Designing a minibinder against DsrE

The binder covered a largely helical patch on DsrE, a sulfur reduction protein from Micrococcaceae. Valines, leucines and an alanine gave this surface a nonpolar center, with a glutamine among them and arginines to the sides.

Target sequence: MNGPAERHVLLHATQGPEDIARAVAALATLGESLPDARISVIVNGKALAGVRKDAEPIDPASRTQVFACELGMSRNGITADDLQEGLGTVPSAVVALAAGQLDGAAYIRI

Starting binder, 89 residues: SANDANVRLSTSMEPDGDEDRLIAEIDGRSFSVPASDEFQDRFLTSFTALTAASGRRDRRARVVRATAAALRETGQDDAARRVLRELGQ

Co-folded model of the target and the binder:
């Protein structure tokens, strides 16, 4: 991993929608300890139920750091209009997580 | 000169199918395997553990072994053996 400007932490929420809140709490704690790190929450699998507008609201301060898997959204019938405002997406969570680790990112499964 | 030593990963979706595929391009070779949700979970578990367990930094071996492990754990033993054989050099 290169210097502090390139540190990246990937938090993986995948087993249920409640994992998103735990990931966001971890993101907040890590952001205080590692202010120069890029911290992202990647959401796939059963956790995708939690990215919907009708799910428990994700902390608005963290939403730009939360990314839903587009592949998983398609399989679960979740459209872009169904996403809570401010969330990002990635084409494939597994690719984002693996490629990130190949590039030196830390991986934390929530 | 040698092929690019980088590993590049992508997914693809067949136009008429619902089956996603993981595509890995490694040193000028590529393979494509079905990427069900179970496969993806097993792949990531193995992928992460291989670096921690072995201390190795070989990007090719990590992808190949995680793919083979995920294929075995999702019932595709013949595909796993093929991946290991083709890329075990």
């Amino acid at each position: 991993m290169n210097g502090p400007a390139e540190r990246h932490v990937l938090l993986h929420a995948t087993q249920g929608p409640e994992d998103i809140a735990r990931a966001v709490a971890a993101l907040a704690t890590l952001g205080e300890s590692l202010p120069d790190a890029r911290i992202s929450v990647i959401v796939n699998g059963k956790a995708l139920a939690g990215v919907r507008k009708d799910a428990e609201p994700i902390d608005p301060a963290s939403r730009t750091q939360v990314f839903a898997c587009e592949l998983g959204m398609s399989r679960n019938g979740i459209t872009a209009d169904d996403l809570q405002e401010g969330l990002g997406t990635v084409p494939s969570a597994v690719v984002a997580l693996a490629a990130g680790q190949l590039d030196g990112a830390a991986y934390i499964r929530i | 000169s040698a092929n690019d030593a980088n590993v590049r990963l992508s997914t693809s979706m067949e136009p008429d199918g619902d089956e996603d595929r993981l595509i890995a391009e490694i040193d000028g070779r590529s393979f494509s395997v079905p990427a069900s949700d179970e496969f993806q979970d097993r792949f990531l578990t193995s992928f992460t553990a291989l670096t921690a367990a072995s201390g190795r930094r070989d990007r090719r071996a990590r992808v190949v072994r995680a793919t083979a492990a995920a294929l075995r754990e999702t019932g595709q033993d013949d595909a796993a053996r093929r991946v290991l054989r083709e890329l075990g050099q």

The binder's first helix lay along target residues Val94 to Leu102 and reached Arg109. Its second helix met the target's Gln101 and Leu102, while its strands touched Leu71, Arg75, Ser92 and Val95. All structures and binding effects here are model predictions, and experiments might show otherwise. Each variant was made from, and compared with, the best design so far, called the reference.

Variant 1 changed the binder's phenylalanine 47 to valine. The ring, on the first helix, had rested against target Ala98, Gln101 and Leu102. Predicted affinity was severely compromised. No reliable binding pose emerged, perhaps because valine, although nonpolar, was too short to fill the space the ring left.

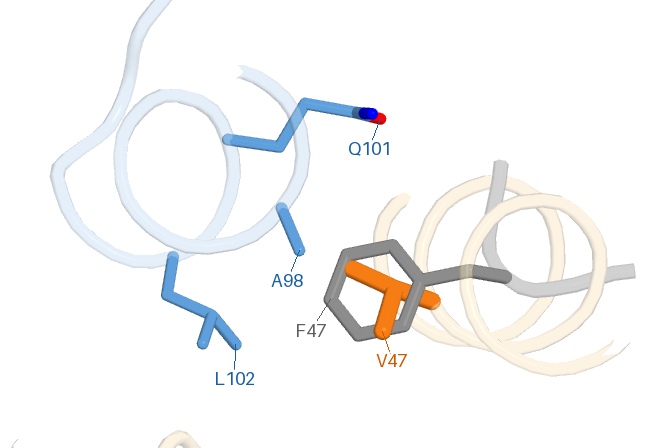
Phenylalanine 47 to valine, with the old side chain gray, the new one orange, and target Ala98, Gln101 and Leu102 blue. The close-ups each come from a single predicted structure, whose polar contacts are dashed; only those that persist from model to model count as bonds in the text.

Variant 2 changed arginine 59 to phenylalanine on the second helix. The arginine had leaned on target Leu102 and hydrogen-bonded to its backbone. According to the prediction, the binder became far worse at holding the target. Its position was uncertain, and the ring's inability to donate that hydrogen bond was a plausible cause.

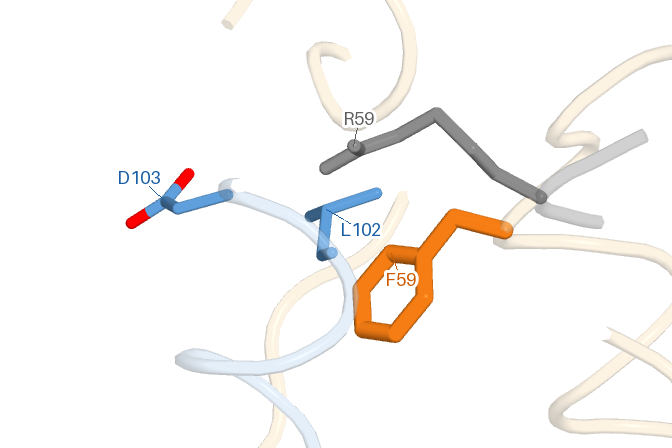
Arginine 59 to phenylalanine, beside target Leu102 and Asp103.

Variant 3 combined phenylalanine 47 to asparagine with threonine 48 to glutamine. Phe47 had covered the target around Ala98, while Thr48 had hydrogen-bonded to target Gln101 and touched Tyr107. The pair greatly weakened computed affinity and left no dependable pose. A polar amide probably suited the nonpolar patch poorly, though either mutation could have contributed.

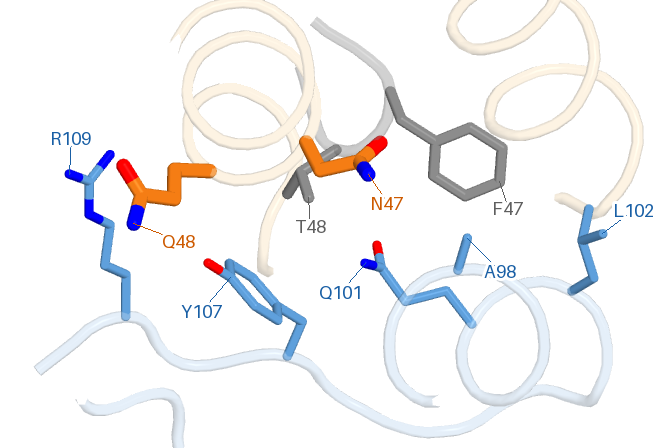
Phenylalanine 47 to asparagine and threonine 48 to glutamine, overlaid on the reference pose near target Ala98, Gln101 and Tyr107.

Variant 4 changed serine 10 to leucine on the first strand and aspartate 37 to tryptophan on the first helix. Ser10 had grazed target Val95, and Asp37 had no consistent partner. With both mutations, engagement was expected to be impaired. The binder could not be placed with confidence, and the sparse original contacts did not explain why.

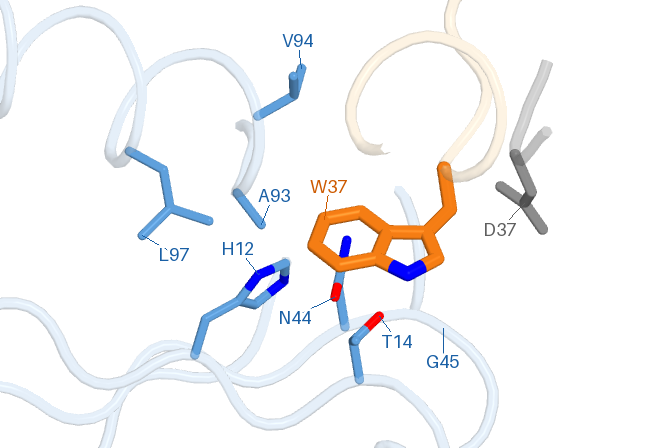
Aspartate 37 to tryptophan, overlaid on the reference pose near target His12, Asn44 and Val94.

Variant 5 changed threonine 45 to aspartate, at a first-helix position that had only brushed target Arg109. Predicted affinity improved, and this became the reference. Asp45 formed a salt bridge with Arg109, while the binder's Asp41 lost its own and Phe43 gained contact with target Ala98. A negative charge at 45 seemed well placed to meet the arginine.

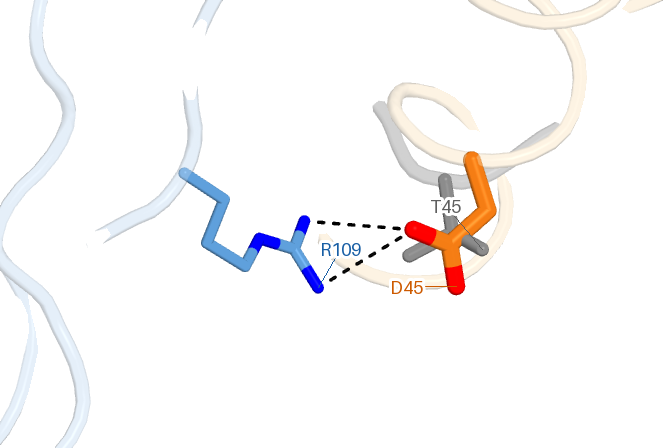
Threonine 45 to aspartate, beside target Arg109.

Variant 6 paired leucine 44 to alanine with phenylalanine 47 to tyrosine. Leu44 had packed against target Val94 and Leu97, and Phe47 against Ala98, Gln101 and Leu102. The prediction made this binder much worse at holding the target, with no trustworthy pose. Lost nonpolar bulk at 44, a hard-to-bury hydroxyl at 47, or both may have been responsible.

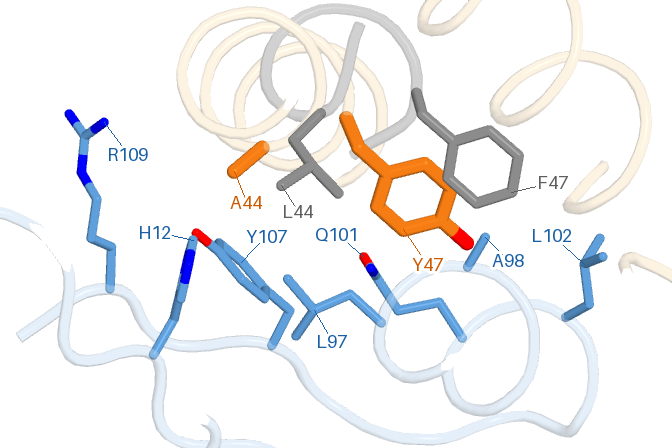
Leucine 44 to alanine and phenylalanine 47 to tyrosine, near target Leu97, Ala98 and Leu102.

Variant 7 changed alanine 52 to tyrosine and arginine 59 to glutamate. Ala52, on the first helix, had made no lasting contact, whereas Arg59 had bonded to the backbone of target Leu102. Modelled affinity weakened sharply, and the binding arrangement was unresolved. Glutamate cannot donate a hydrogen bond to a backbone carbonyl, a possible explanation, although the tyrosine's effect was not separated.

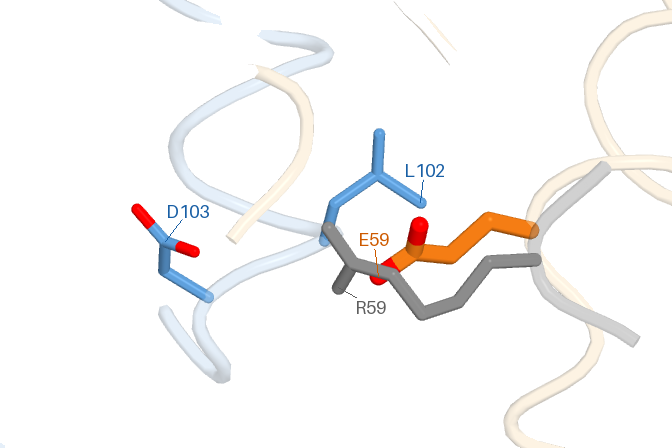
Arginine 59 to glutamate, beside target Leu102 and Asp103.

Variant 8 changed aspartate 18 to asparagine in a loop and arginine 62 to isoleucine on the second helix. In the reference, Asp18 had skimmed target Arg75, and Arg62 had hydrogen-bonded to target Gln101. Engagement was predicted to be enhanced, and both mutations were carried forward. Asn18 made a backbone hydrogen bond with Arg75, and Ile62 settled against target Leu102. Covering that leucine may have been worth more than the old polar contact, but neither mutation was tested alone.

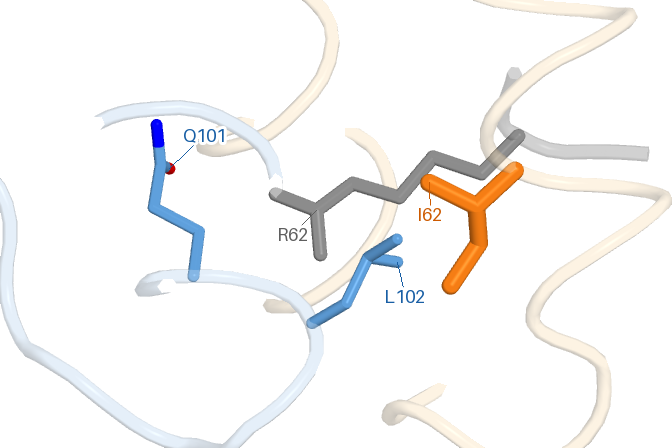
Arginine 62 to isoleucine, beside target Gln101 and Leu102.

Variant 9 changed leucine 44 to phenylalanine. The leucine by then touched target Val94, Leu97, Ala98 and Tyr107. Computed affinity was heavily compromised. The ring traded Tyr107 for target His12, and the binder's Asp37 gained a salt bridge with target Arg75. These contacts did not explain so large a loss, though a rigid ring may have fitted less comfortably than leucine.

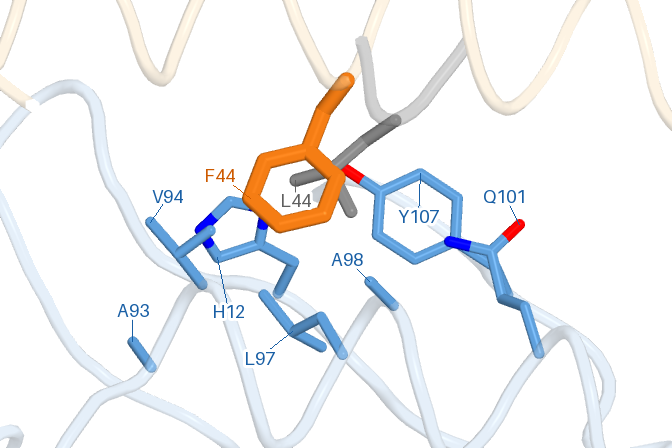
Leucine 44 to phenylalanine, among target His12, Val94, Leu97, Ala98 and Tyr107.

Variant 10 changed phenylalanine 47 to arginine, replacing the ring that lay over target Ala98, Gln101 and Leu102. According to the prediction, the binder's hold became far worse. No convincing pose was found, plausibly because burying a charge against mostly nonpolar surface is costly.

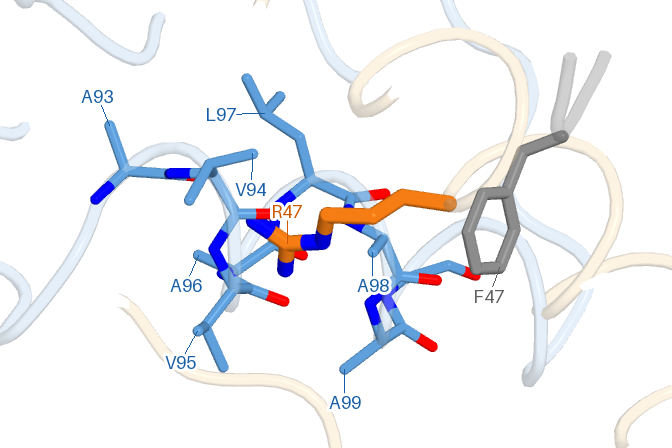
Phenylalanine 47 to arginine, overlaid on the reference pose near target Val94, Leu97 and Ala98.

Variant 11 combined glutamate 19 to tryptophan with arginine 59 to tyrosine. The loop residue Glu19 had scarcely reached target Arg75, while Arg59 now supplemented its Leu102 contacts with a salt bridge to target Asp103. The pair greatly weakened predicted affinity. Trp19 remained marginal, and Tyr59 touched Leu102 without the hydrogen bond or salt bridge. Their loss was the likelier cause, consistent with variant 2.

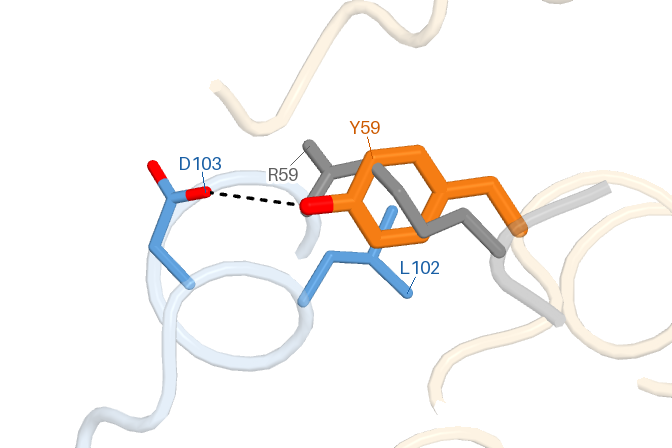
Arginine 59 to tyrosine, beside target Leu102 and Asp103.

Variant 12 changed aspartate 20 to asparagine and isoleucine 62 to phenylalanine. Asp20, on the second strand, had touched target Leu71 and formed a salt bridge with Arg75, while Ile62 had rested on target Leu102. Engagement was expected to be severely impaired. Both replacements kept the packing contacts, but the bridge to Arg75 passed from position 20 to the binder's Asp37. Either the missing charge or the bulkier ring could have been responsible.

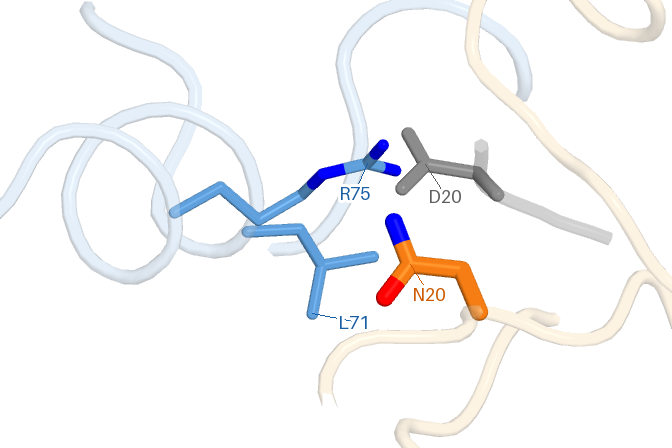
Aspartate 20 to asparagine, beside target Leu71 and Arg75.

Variant 13 changed phenylalanine 47 to leucine, again at the site facing target Ala98, Gln101 and Leu102. Modelled affinity improved, making this the reference. Leu47 kept only the Ala98 contact, and the binder's Phe43 left target Val94. However, Leu44 gained a backbone hydrogen bond with target Gln101, and Val63 reached target Leu102. Leucine, longer than valine but slimmer than phenylalanine, may have filled the site while letting its neighbors settle closer.

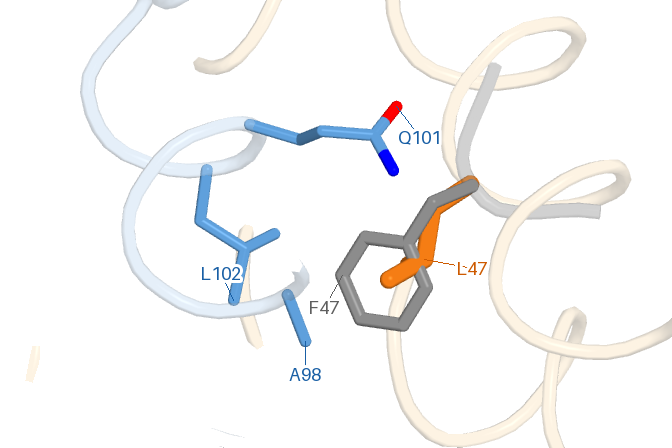
Phenylalanine 47 to leucine, beside target Ala98, Gln101 and Leu102.

Variant 14 changed aspartate 20 to asparagine alone, replacing a salt-bridge partner of target Arg75. The binder was predicted to be about as good at holding the target as before, and the reference stayed. Asn20 only grazed Arg75, while the binder's Asn18 regained a backbone hydrogen bond to it, perhaps compensating. This pointed to Phe62 as the trouble in variant 12, although the reference had since changed.

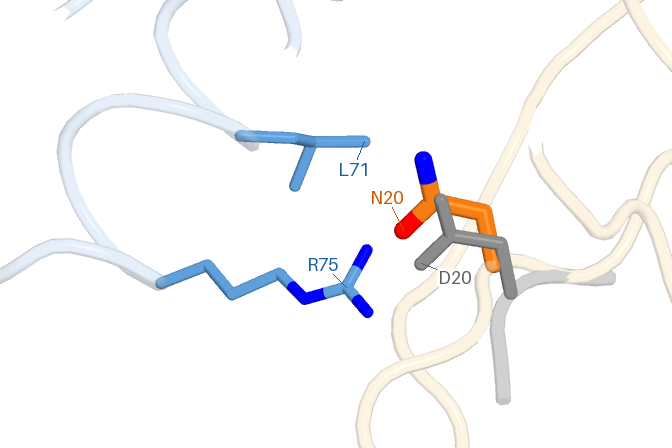
Aspartate 20 to asparagine, with target Leu71 and Arg75.

Variant 15 changed leucine 47 to glutamine, where the leucine had sat against target Ala98. The mutation drastically weakened computed affinity and left the pose in doubt. Because the two side chains are similar in size, polarity was the probable cause.

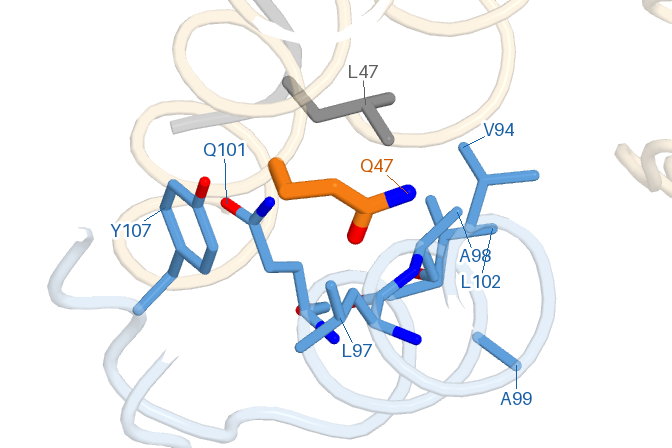
Leucine 47 to glutamine, overlaid on the reference pose near target Ala98, Gln101 and Leu102.

Variant 16 changed glutamine 40 to isoleucine and aspartate 45 to phenylalanine, both on the first helix. Gln40 had touched target Val94, and Asp45 had paired with target Arg109. With these mutations, predicted engagement was impaired. Both positions kept their partners, but packing replaced the salt bridge, and the binder's Asp41 and Leu44 stopped packing against Arg109 and Val94, respectively. The lost charge pairing may have contributed.

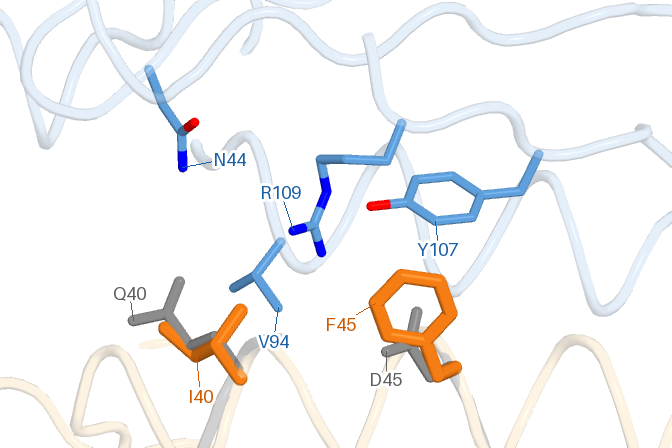
Glutamine 40 to isoleucine and aspartate 45 to phenylalanine, near target Val94 and Arg109.

Variant 17 combined asparagine 18 to aspartate with threonine 51 to isoleucine. Asn18 had no stable contact in this reference, and Thr51, on the first helix, had just brushed target Gln101. Predicted affinity improved, and both mutations were kept. Ile51 packed against target Gln101 and Leu102, while Asp18 hardly reached Arg75. The binder's Thr11 and Phe43 also regained contact with target Ser92 and Val94, respectively. Added nonpolar coverage at 51 was a plausible explanation, though it was not isolated.

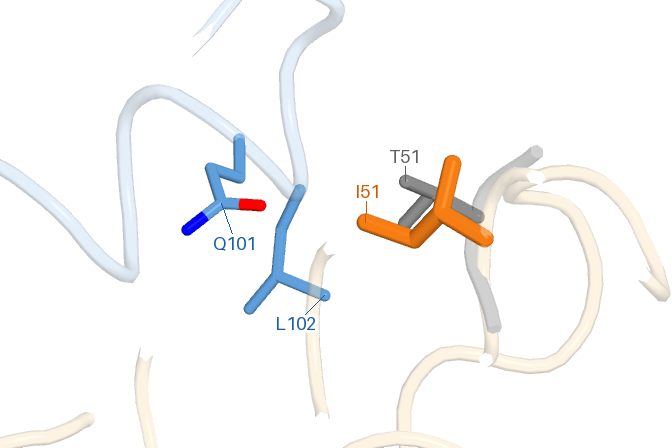
Threonine 51 to isoleucine, beside target Gln101 and Leu102.

Variant 18 changed aspartate 20 to histidine and aspartate 45 to glutamine. These acids had formed salt bridges with target Arg75 and Arg109, respectively, and Asp20 had also touched Leu71. According to the prediction, the binder held the target less well. His20 lay against Leu71 and Arg75, and Gln45 only skimmed Arg109. Both bridges were gone, and variant 14 suggested that the one at 45 mattered more.

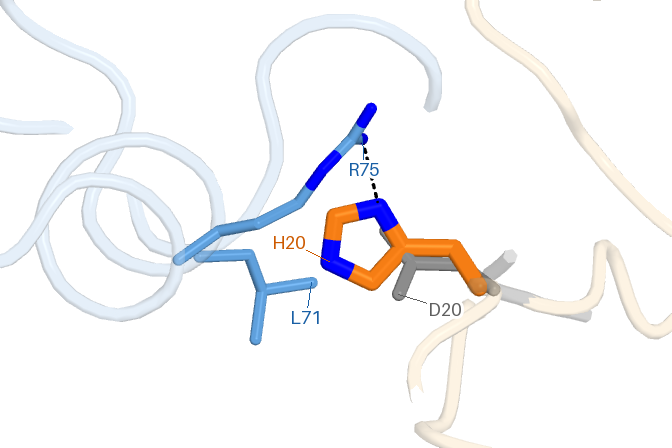
Aspartate 20 to histidine, beside target Leu71 and Arg75.

Variant 19 changed aspartate 41 to glycine and isoleucine 62 to arginine. Asp41 had lain against target Arg109 in a salt bridge, and Ile62 against target Leu102. Together they greatly weakened modelled affinity. Gly41 made only a backbone hydrogen bond with Arg109. Arg62 still touched Leu102, but the binder's Arg56 lost its packing against target Leu102 and Asp103. The missing bridge, glycine's tendency to loosen helices, or a poorer fit at 62 could each have played a part.

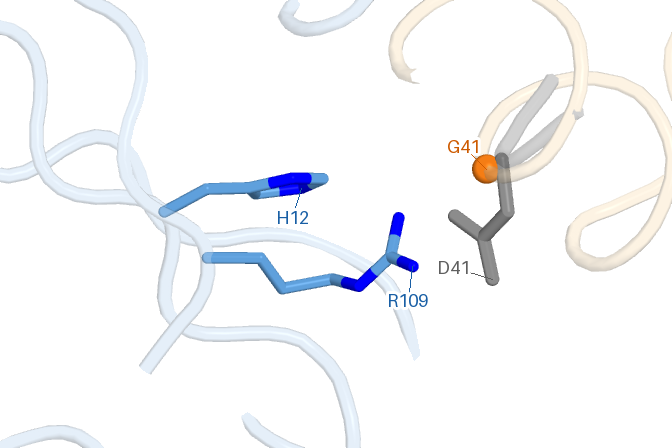
Aspartate 41 to glycine, beside target His12 and Arg109.

The best design overall was variant 17, predicted to bind far better than the start. It carried threonine 45 to aspartate, phenylalanine 47 to leucine, threonine 51 to isoleucine and arginine 62 to isoleucine, with position 18 back at its original aspartate.

Final sequence: SANDANVRLSTSMEPDGDEDRLIAEIDGRSFSVPASDEFQDRFLDSLTALIAASGRRDRRAIVVRATAAALRETGQDDAARRVLRELGQ

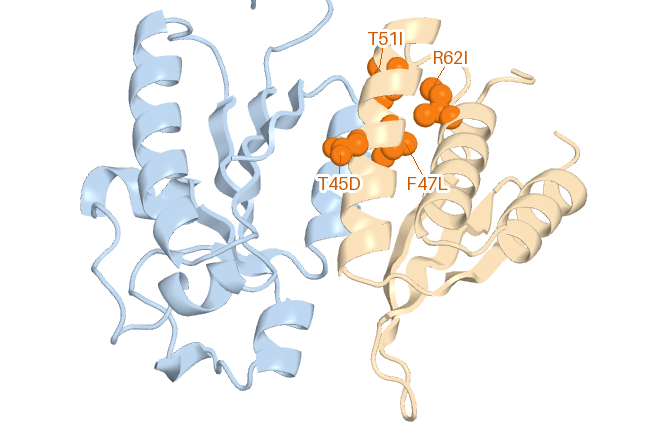
The final complex, with the target pale blue, the binder pale orange, and side chains that differ from the start as orange spheres.

Against this target, the predictions favor medium-sized aliphatic side chains over the helix running from Val94 to Leu102. The binder's Leu44 and Leu47 carry the center, supported by Phe43. Ile51 and Ile62 cover target Leu102, although each was introduced alongside another mutation. Around this core, the predictions favor complementary charges: Arg59 to meet the target's Leu102 backbone and Asp103, and aspartate at 45, probably also at 41, to meet its Arg109. The salt bridge from binder Asp20 to target Arg75 appears dispensable.

The same predictions argue against a short, polar or charged side chain at 47, and against phenylalanine at 44 or 59. With less certainty, they also discourage a ring at 62 and the removal of the acids facing Arg109. In the nonpolar center, fit appears to count for more than bulk, with leucine favored over phenylalanine at both 44 and 47.